The target is the transcription termination/antitermination protein NusG from Thiohalocapsa.

Target sequence: MSERLRWHVVRTKPRQETIALTNLQRQGYETFLPQYRTTIGKRRKPATVPLFPGYIFVGIQPAQQAYDPIRSTFGTLGLVRFGDRIPALPQHIIDTLRERERRILHPQATHFAPGDTVLIVDGPFAGLNGIFQVASGSERVRILLDLLGRTVTATVDKANIAPRP

Starting nanobody binder, numbered sequentially along the chain: QVQLVESGGGLVQAGGTLKLSCAASGSVSIIESMAWYRQAPGKQRELVASITYDDTTFYADSVKGRFTISKDNAENTLYLRMNSLKPEDTAVYYCKALVRRPGDEYVYWGQGTQVTVSS

Computed backbone of the complex, before any changes:
Amino acid sequence: MSERLRWHVVRTKPRQETIALTNLQRQGYETFLPQYRTTIGKRRKPATVPLFPGYIFVGIQPAQQAYDPIRSTFGTLGLVRFGDRIPALPQHIIDTLRERERRILHPQATHFAPGDTVLIVDGPFAGLNGIFQVASGSERVRILLDLLGRTVTATVDKANIAPRP
Amino acid sequence: QVQLVESGGGLVQAGGTLKLSCAASGSVSIIESMAWYRQAPGKQRELVASITYDDTTFYADSVKGRFTISKDNAENTLYLRMNSLKPEDTAVYYCKALVRRPGDEYVYWGQGTQVTVSS
Repeated sequence: MSERLRWHVVRTKPRQETIALTNLQRQGYETFLPQYRTTIGKRRKPATVPLFPGYIFVGIQPAQQAYDPIRSTFGTLGLVRFGDRIPALPQHIIDTLRERERRILHPQATHFAPGDTVLIVDGPFAGLNGIFQVASGSERVRILLDLLGRTVTATVDKANIAPRP
Repeated sequence: QVQLVESGGGLVQAGGTLKLSCAASGSVSIIESMAWYRQAPGKQRELVASITYDDTTFYADSVKGRFTISKDNAENTLYLRMNSLKPEDTAVYYCKALVRRPGDEYVYWGQGTQVTVSS
């Protein structure tokens, strides 16, 4: 059985973003705390800090999970509301933040990370964009393509794809 | 459409070891994370361990040091190695996957595999 995940913003107590994230994870919520690398303190030490201090994102399965426990979770101040409504974030915002964080935190780990947009530069799919899924050995990669409104998985030579910004 | 199929459950004596597997198949987009949950009779389902695409792991306190989560990205397979099993670990173990699609994110659950630890 599957359920579309709904994303919401949770306010946290100051500097308790990680505590709130861990406590929500323990209860089975999907969680996301976007971070970036910087330097802090007088000695300018490297650090990974929240992109949005005092906020985390929570993914909720509304048919299986209640919203109420989030407010009583240690480290949280509650869900962000507009009046009586708890707005859901568009998924593309979460996707964008995940991809930007992935590139910031792991800039050199591989040529491609899952979710990267790639251009196919040779072969029968040349000229199409795809989404990188996983390396399949040293010379081949698995990518997702959108062909005539259908998502298909293709395995292509690594040499036949290029990054797209 | 993603299917998750768990295997590797069974009956084992306390102190024993089991290795659970969860194979993901079907029209798989991008798996953002996978996890093992468990549910004992009369109790709520609880998180056991999770792993993200970049190999970041999380473990429930009750299983830290005894259980190890891992994955094989080429085969879209999640593993849970359970050492030093206790009767309290008796439960149905469920595989969960967070799958990213263009514009959407979906949670998928397996059907579960029974683990029974005898004293």

All structures and binding outcomes here are computed predictions, and none comes from an experiment.

## Trial 1: T56S

Binder residue T56, in CDR2, has no stable contact with the target. Replacing it with serine leaves predicted affinity essentially unchanged. S56 makes no stable contact either, so the missing methyl group probably has nothing to contribute. The starting design remains the parent sequence, the best so far and the basis for the next edit.

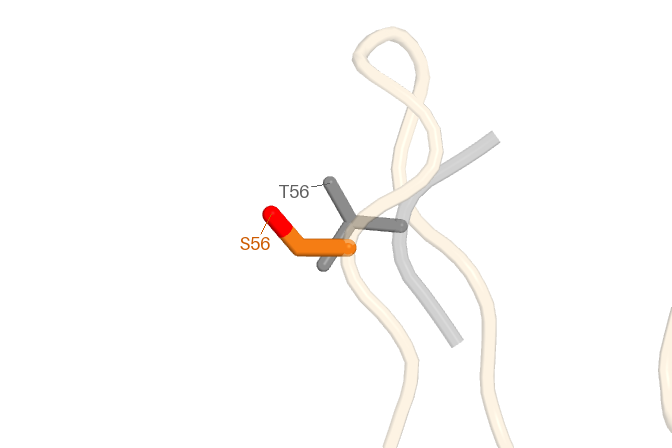
T56S, with no target residue near enough to draw; close-ups show the old side chain in gray, the new one in orange and target residues in blue. The close-ups each come from a single predicted structure, whose polar contacts are dashed; the text follows the consensus of the predictions, so the two can differ.

## Trial 2: Y53F

Y53, in the binder's CDR2, hydrogen-bonds to target R102 and lies against R102 and P114. Y53F removes its hydroxyl group and is predicted to bind about as well as the parent sequence. F53 has no lasting target contact, which suggests that the tyrosine's interactions add little. The edit is not kept.

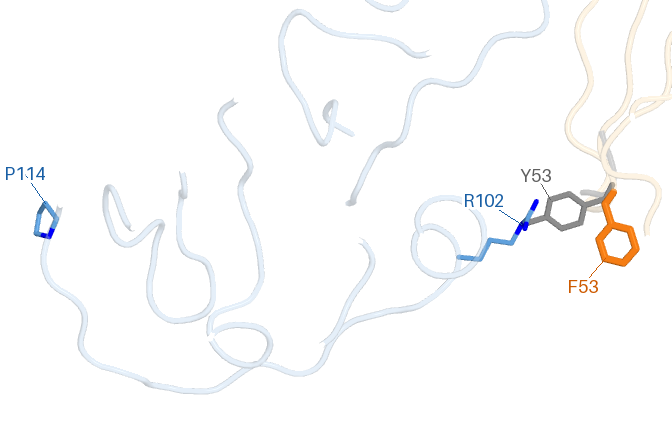
Y53F with target R102 and P114.

## Trial 3: E105P

In CDR3, binder E105 forms a backbone hydrogen bond with target L5, hydrogen-bonds to W7 and Q91, rests against these same residues and makes a salt bridge with R98. E105P is predicted to weaken binding greatly and is dropped. The variant cannot be placed reliably on the target. Proline has neither a carboxylate nor a backbone NH, and it restricts the chain's shape, so it may disrupt side-chain and backbone interactions together.

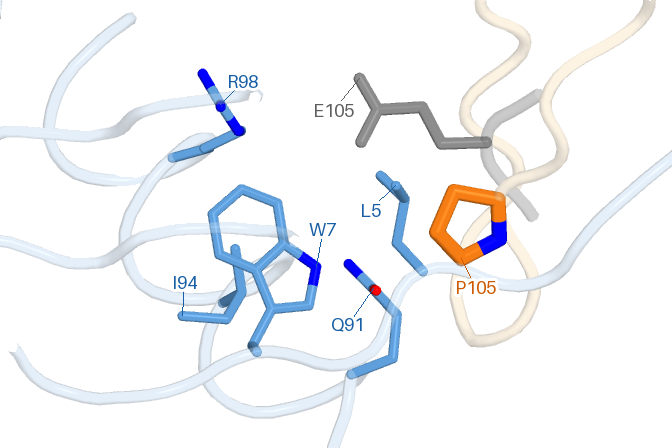
E105P with target L5, W7, Q91, I94 and R98.

## Trial 4: E105D

E105D shortens the same binder glutamate, which contacts target L5, W7, Q91 and R98, by one methylene group. Predicted affinity rises, and this variant becomes the parent sequence.

D105 keeps the hydrogen bonds and the salt bridge, although it no longer lies against W7 and now sits near the like charge of target D95. The binder also shifts. Its framework L47 gains a backbone hydrogen bond with target R26, its K96 settles against target E30 and its R100 against target R98, while its E32 loses contact with R98. The shorter side chain may let the whole binder seat better while preserving the carboxylate's interactions.

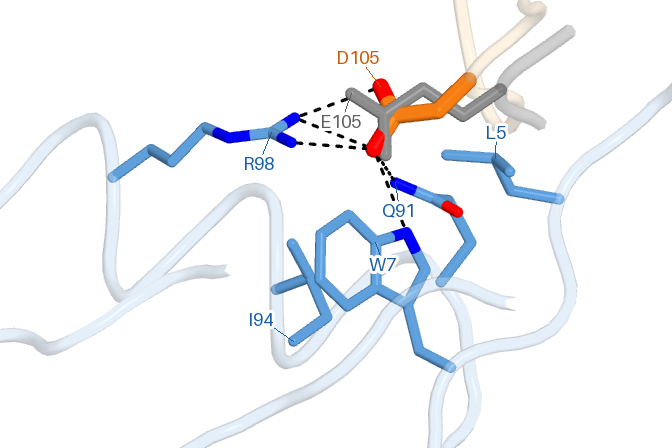
E105D with target L5, W7, Q91, I94 and R98.

## Trial 5: Y106E

Binder Y106, in CDR3, lies along target E3 and R4. With glutamate in its place, the design is predicted to bind worse, so tyrosine stays. E106 hydrogen-bonds to target S2 and touches S2 and E3, but not R4. The binder moves, and its Y53 loses the hydrogen bond to target R102. Giving up a broad aromatic surface and placing a negative charge beside E3 probably cost more than the new hydrogen bond returns.

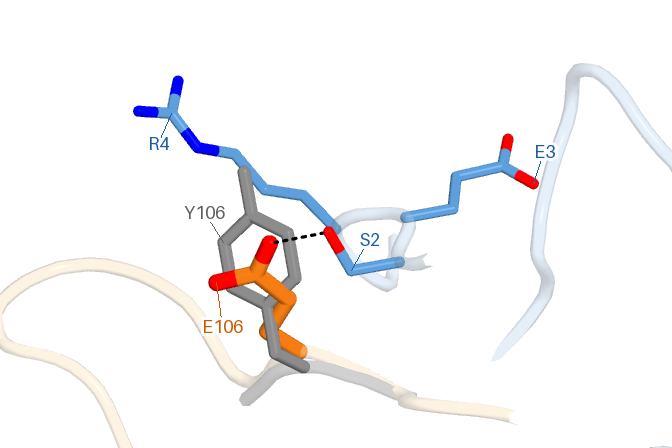
Y106E with target S2, E3 and R4.

## Trial 6: Y53L

In the parent sequence, binder Y53 rests on target R102 and hydrogen-bonds to it. Y53L makes no appreciable difference to predicted binding and is not adopted. Leucine finds no consistent partner. As the binder shifts, its L98 gains contact with target L5 and its W109 loses a hydrogen bond to target Q61. Position 53 seems not to need an aromatic ring.

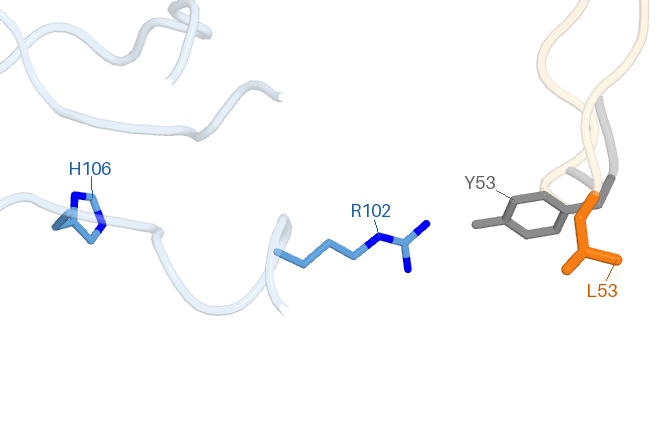
Y53L with target R102 and H106.

## Trial 7: G103T

G103, in the binder's CDR3, only grazes target R4, Q91 and D95. When it becomes threonine, predicted affinity stays about level, and the parent sequence is retained. T103 just brushes Q91, and a shift in position returns binder E32 to target R98. The loop appears to have room for a small branched side chain but little use for one.

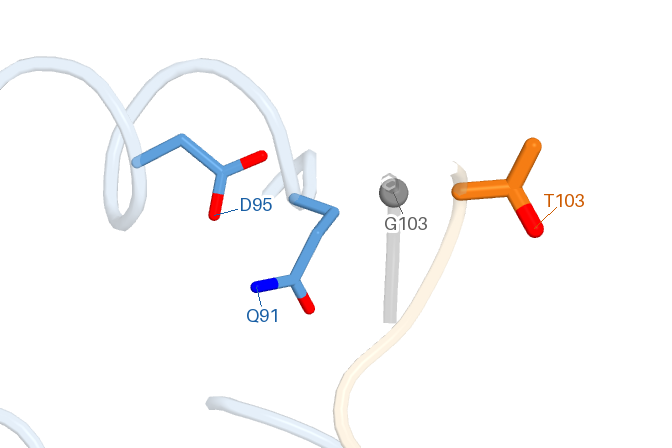
G103T with target Q91 and D95.

## Trial 8: V107S

Binder V107, in CDR3, makes a backbone hydrogen bond with target E3, and its side chain sits against L5 and Q61. V107S is predicted to weaken binding and is set aside. No dependable bound arrangement emerges, so the explanation rests on chemistry. Serine could make the same backbone bond, but it lacks valine's nonpolar bulk beside L5 and is less inclined to form an extended strand.

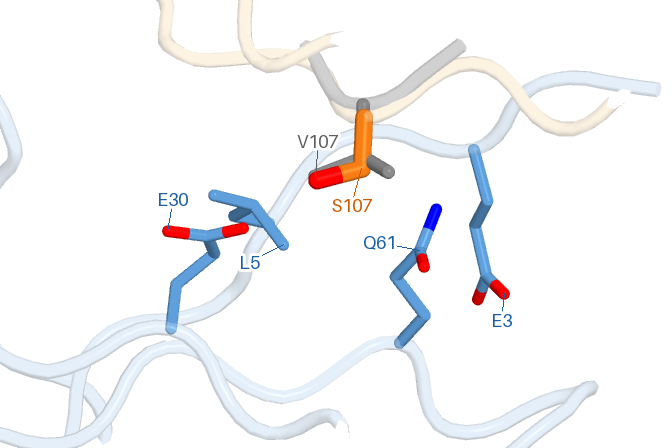
V107S with target E3, L5, E30 and Q61.

## Trial 9: D104L

D104, in the binder's CDR3, lies against target R4 and forms a salt bridge with it. Predicted affinity falls with D104L, and the edit is discarded.

Leucine makes only glancing contact with R4 and Q91. The binder repositions: its G103 backbone hydrogen-bonds to target R4, its R100 leaves target R102 and pairs with E30, and its Y53 trades R102 for P114. These new contacts apparently do not make up for the lost charge pair.

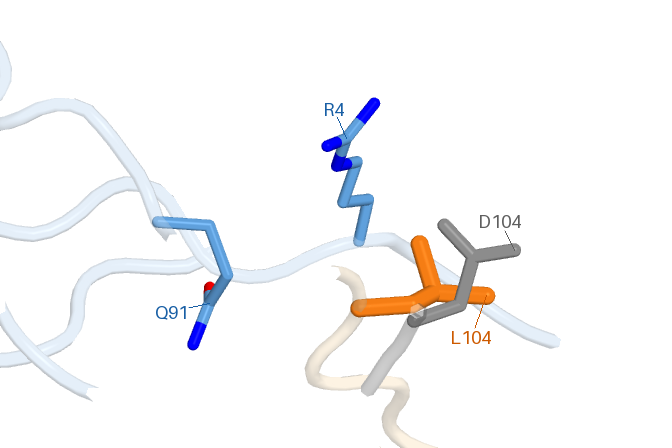
D104L with target R4 and Q91, the old binder superimposed on the new pose.

## Trial 10: K96V

Binder K96, at the base of CDR3, hydrogen-bonds to the backbone of target G28, lies against E30 and forms a salt bridge with it. The K96V variant is predicted to bind far worse, and lysine is retained. The modelling yields no trustworthy placement for it. Valine is short and uncharged, so it could replace neither the lysine's reach nor its polar interactions, which probably anchor this part of the interface.

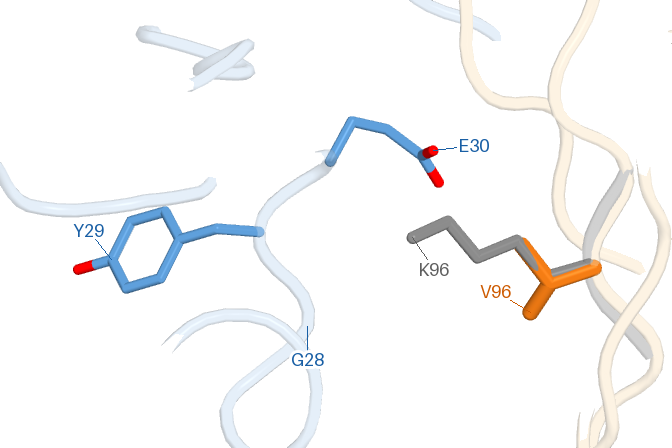
K96V with target G28, Y29 and E30, the variant superimposed on the earlier design's pose.

## Trial 11: D104R

D104R reverses the charge of the binder aspartate that pairs with target R4. This edit is predicted to weaken binding and is not carried forward. R104 still lies against R4, but the salt bridge is gone. In the shifted complex, the backbone of binder G103 hydrogen-bonds to target R4 and D95, while binder D105 no longer rests against Q91. Leucine and arginine both lower predicted affinity, which points to the negative charge as the useful feature here.

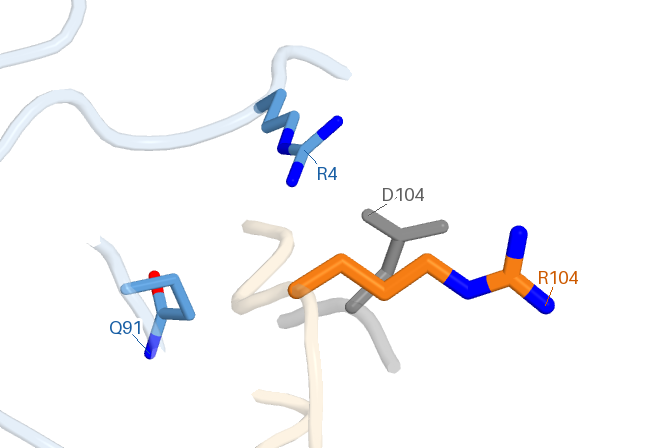
D104R with target R4 and Q91, the old binder superimposed on the new pose.

## Trial 12: Y53T

Y53T puts a small polar residue in place of the binder tyrosine that contacts target R102. Predicted binding is much the same, and the parent sequence stands. T53 has no persistent target contact, and the binder moves so that its E32 loses a salt bridge with R102 and its R100 leaves that like charge. Phenylalanine, leucine and threonine are all tolerated, so the bond from Y53 to R102 looks dispensable.

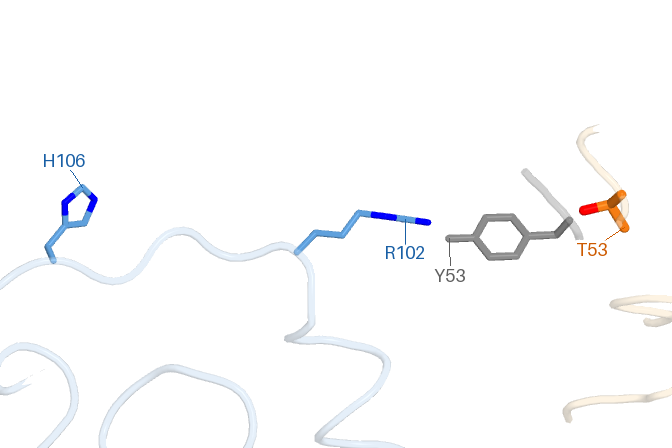
Y53T with target R102 and H106.

## Trial 13: D105Y

Binder D105 bonds to the backbone of target L5, hydrogen-bonds to W7 and Q91 and pairs with R98, close to D95. With tyrosine here, predicted affinity falls sharply, and aspartate stays. The variant has no well-defined position on the target. A large neutral ring cannot form the salt bridge and may not fit a site that accommodates a compact carboxylate.

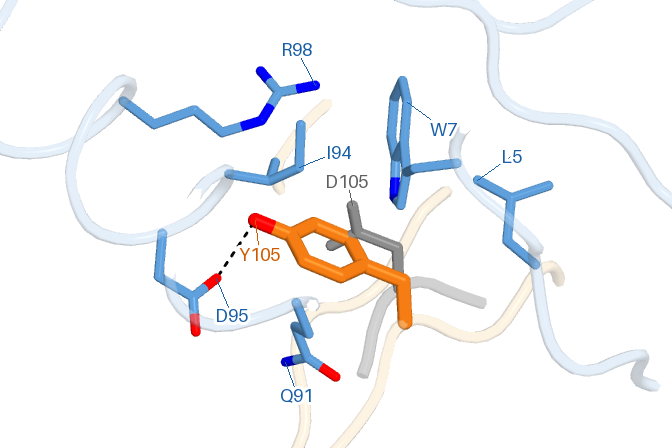
D105Y with target L5, W7, Q91, I94, D95 and R98.

## Trial 14: S33R

S33, in the binder's CDR1, makes only marginal contact with target E30. S33R is predicted to strengthen binding and joins E105D in the parent sequence. With a shift of the binder, R33 forms a salt bridge with E30 and hydrogen-bonds to the backbone of target T31. The long, positive side chain reaches groups that serine could not, and probably reinforces the site already engaged by binder K96.

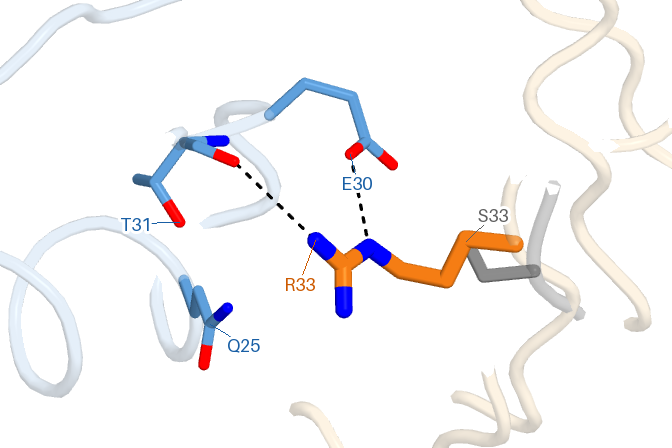
S33R with target Q25, E30 and T31.

## Trial 15: Y108A

Binder Y108, at the end of CDR3, rests against target S2. Trimming it to alanine has no clear effect on predicted affinity, and the edit is not taken up. A108 only skims target M1 and S2, while binder Y106 exchanges its contact with E3 for one with S2. Either the ring at 108 contributes little or its neighbor compensates.

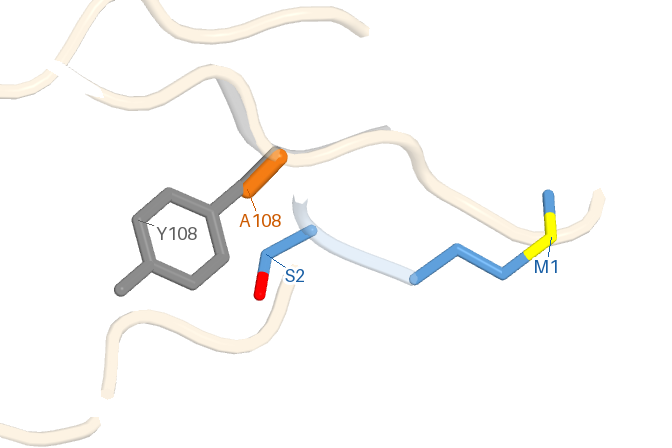
Y108A with target M1 and S2.

## Trial 16: D105S

D105S puts a small neutral residue in place of the binder aspartate that contacts target L5, W7, Q91 and R98. The variant is predicted to bind much worse and is dropped.

S105 keeps the backbone bond with L5 and still hydrogen-bonds to Q91, but loses W7 and the salt bridge with R98. Binder R33 also replaces binder R100 near the like charge of R98. Because the backbone pairing survives, the result suggests that the carboxylate itself matters, consistent with the outcomes for proline and tyrosine.

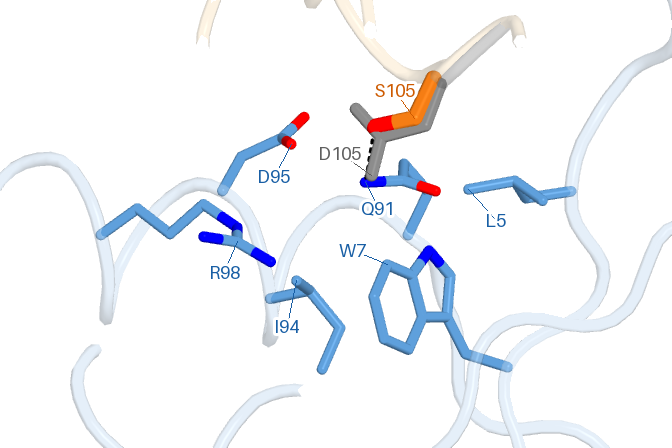
D105S with target L5, W7, Q91, I94, D95 and R98.

## Trial 17: D54Y

Binder D54, in CDR2, has no regular contact with the target. D54Y is predicted to bind better, and the edit is kept. Y54 lies against target R102, H106 and A109, while binder Y53 no longer rests on R102. The ring probably helps by covering a patch of surface that the short aspartate leaves unused.

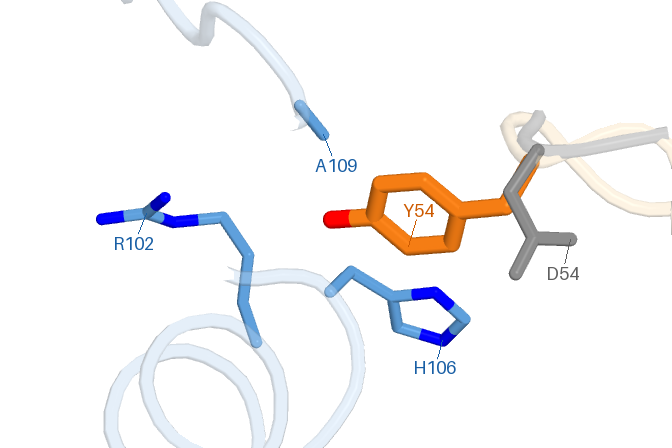
D54Y with target R102, H106 and A109, the old binder superimposed on the new pose.

## The resulting design

The best design carries S33R/D54Y/E105D. It is predicted to bind far better than the starting nanobody, although confidence in its modelled interface is only moderate.

Final sequence: QVQLVESGGGLVQAGGTLKLSCAASGSVSIIERMAWYRQAPGKQRELVASITYYDTTFYADSVKGRFTISKDNAENTLYLRMNSLKPEDTAVYYCKALVRRPGDDYVYWGQGTQVTVSS

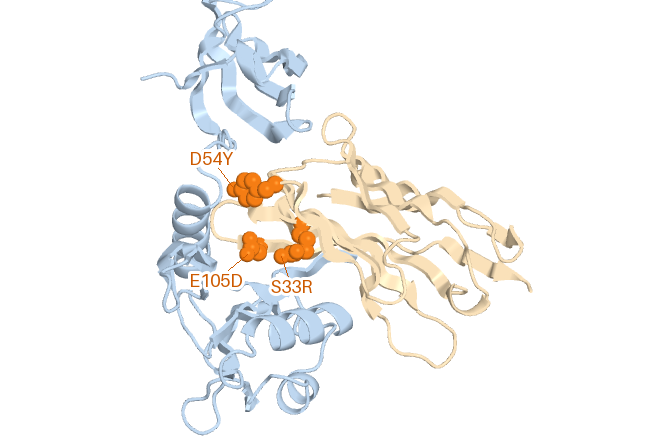
The final complex, with the target in pale blue, the binder in pale orange and the side chains that differ from the start as orange spheres.

## What the predictions favor

The predictions favor a CDR3 that runs along the target's N-terminal residues, with backbone hydrogen bonds from binder D105, V107 and framework W109 to target L5, E3 and M1. Position 105 needs a carboxylate for target W7, Q91 and R98, preferably aspartate. Beside it, the favored binder residues are an acid at 104 for target R4, tyrosine at 106 over E3 and R4, and nonpolar valine at 107 against L5 and Q61.

Target E30 is best met by long, positive side chains, here binder K96 and R33. An aromatic ring at binder position 54 suits the patch formed by target R102, H106 and A109. Binder positions 53, 56, 103 and 108 tolerate the replacements tried, without predicted gain.

The edits to avoid are those that remove the charge at binder positions 96 or 105, which bring the largest predicted losses, followed by those that neutralize or reverse the charge at 104, put an acid at 106 or make 107 small and polar.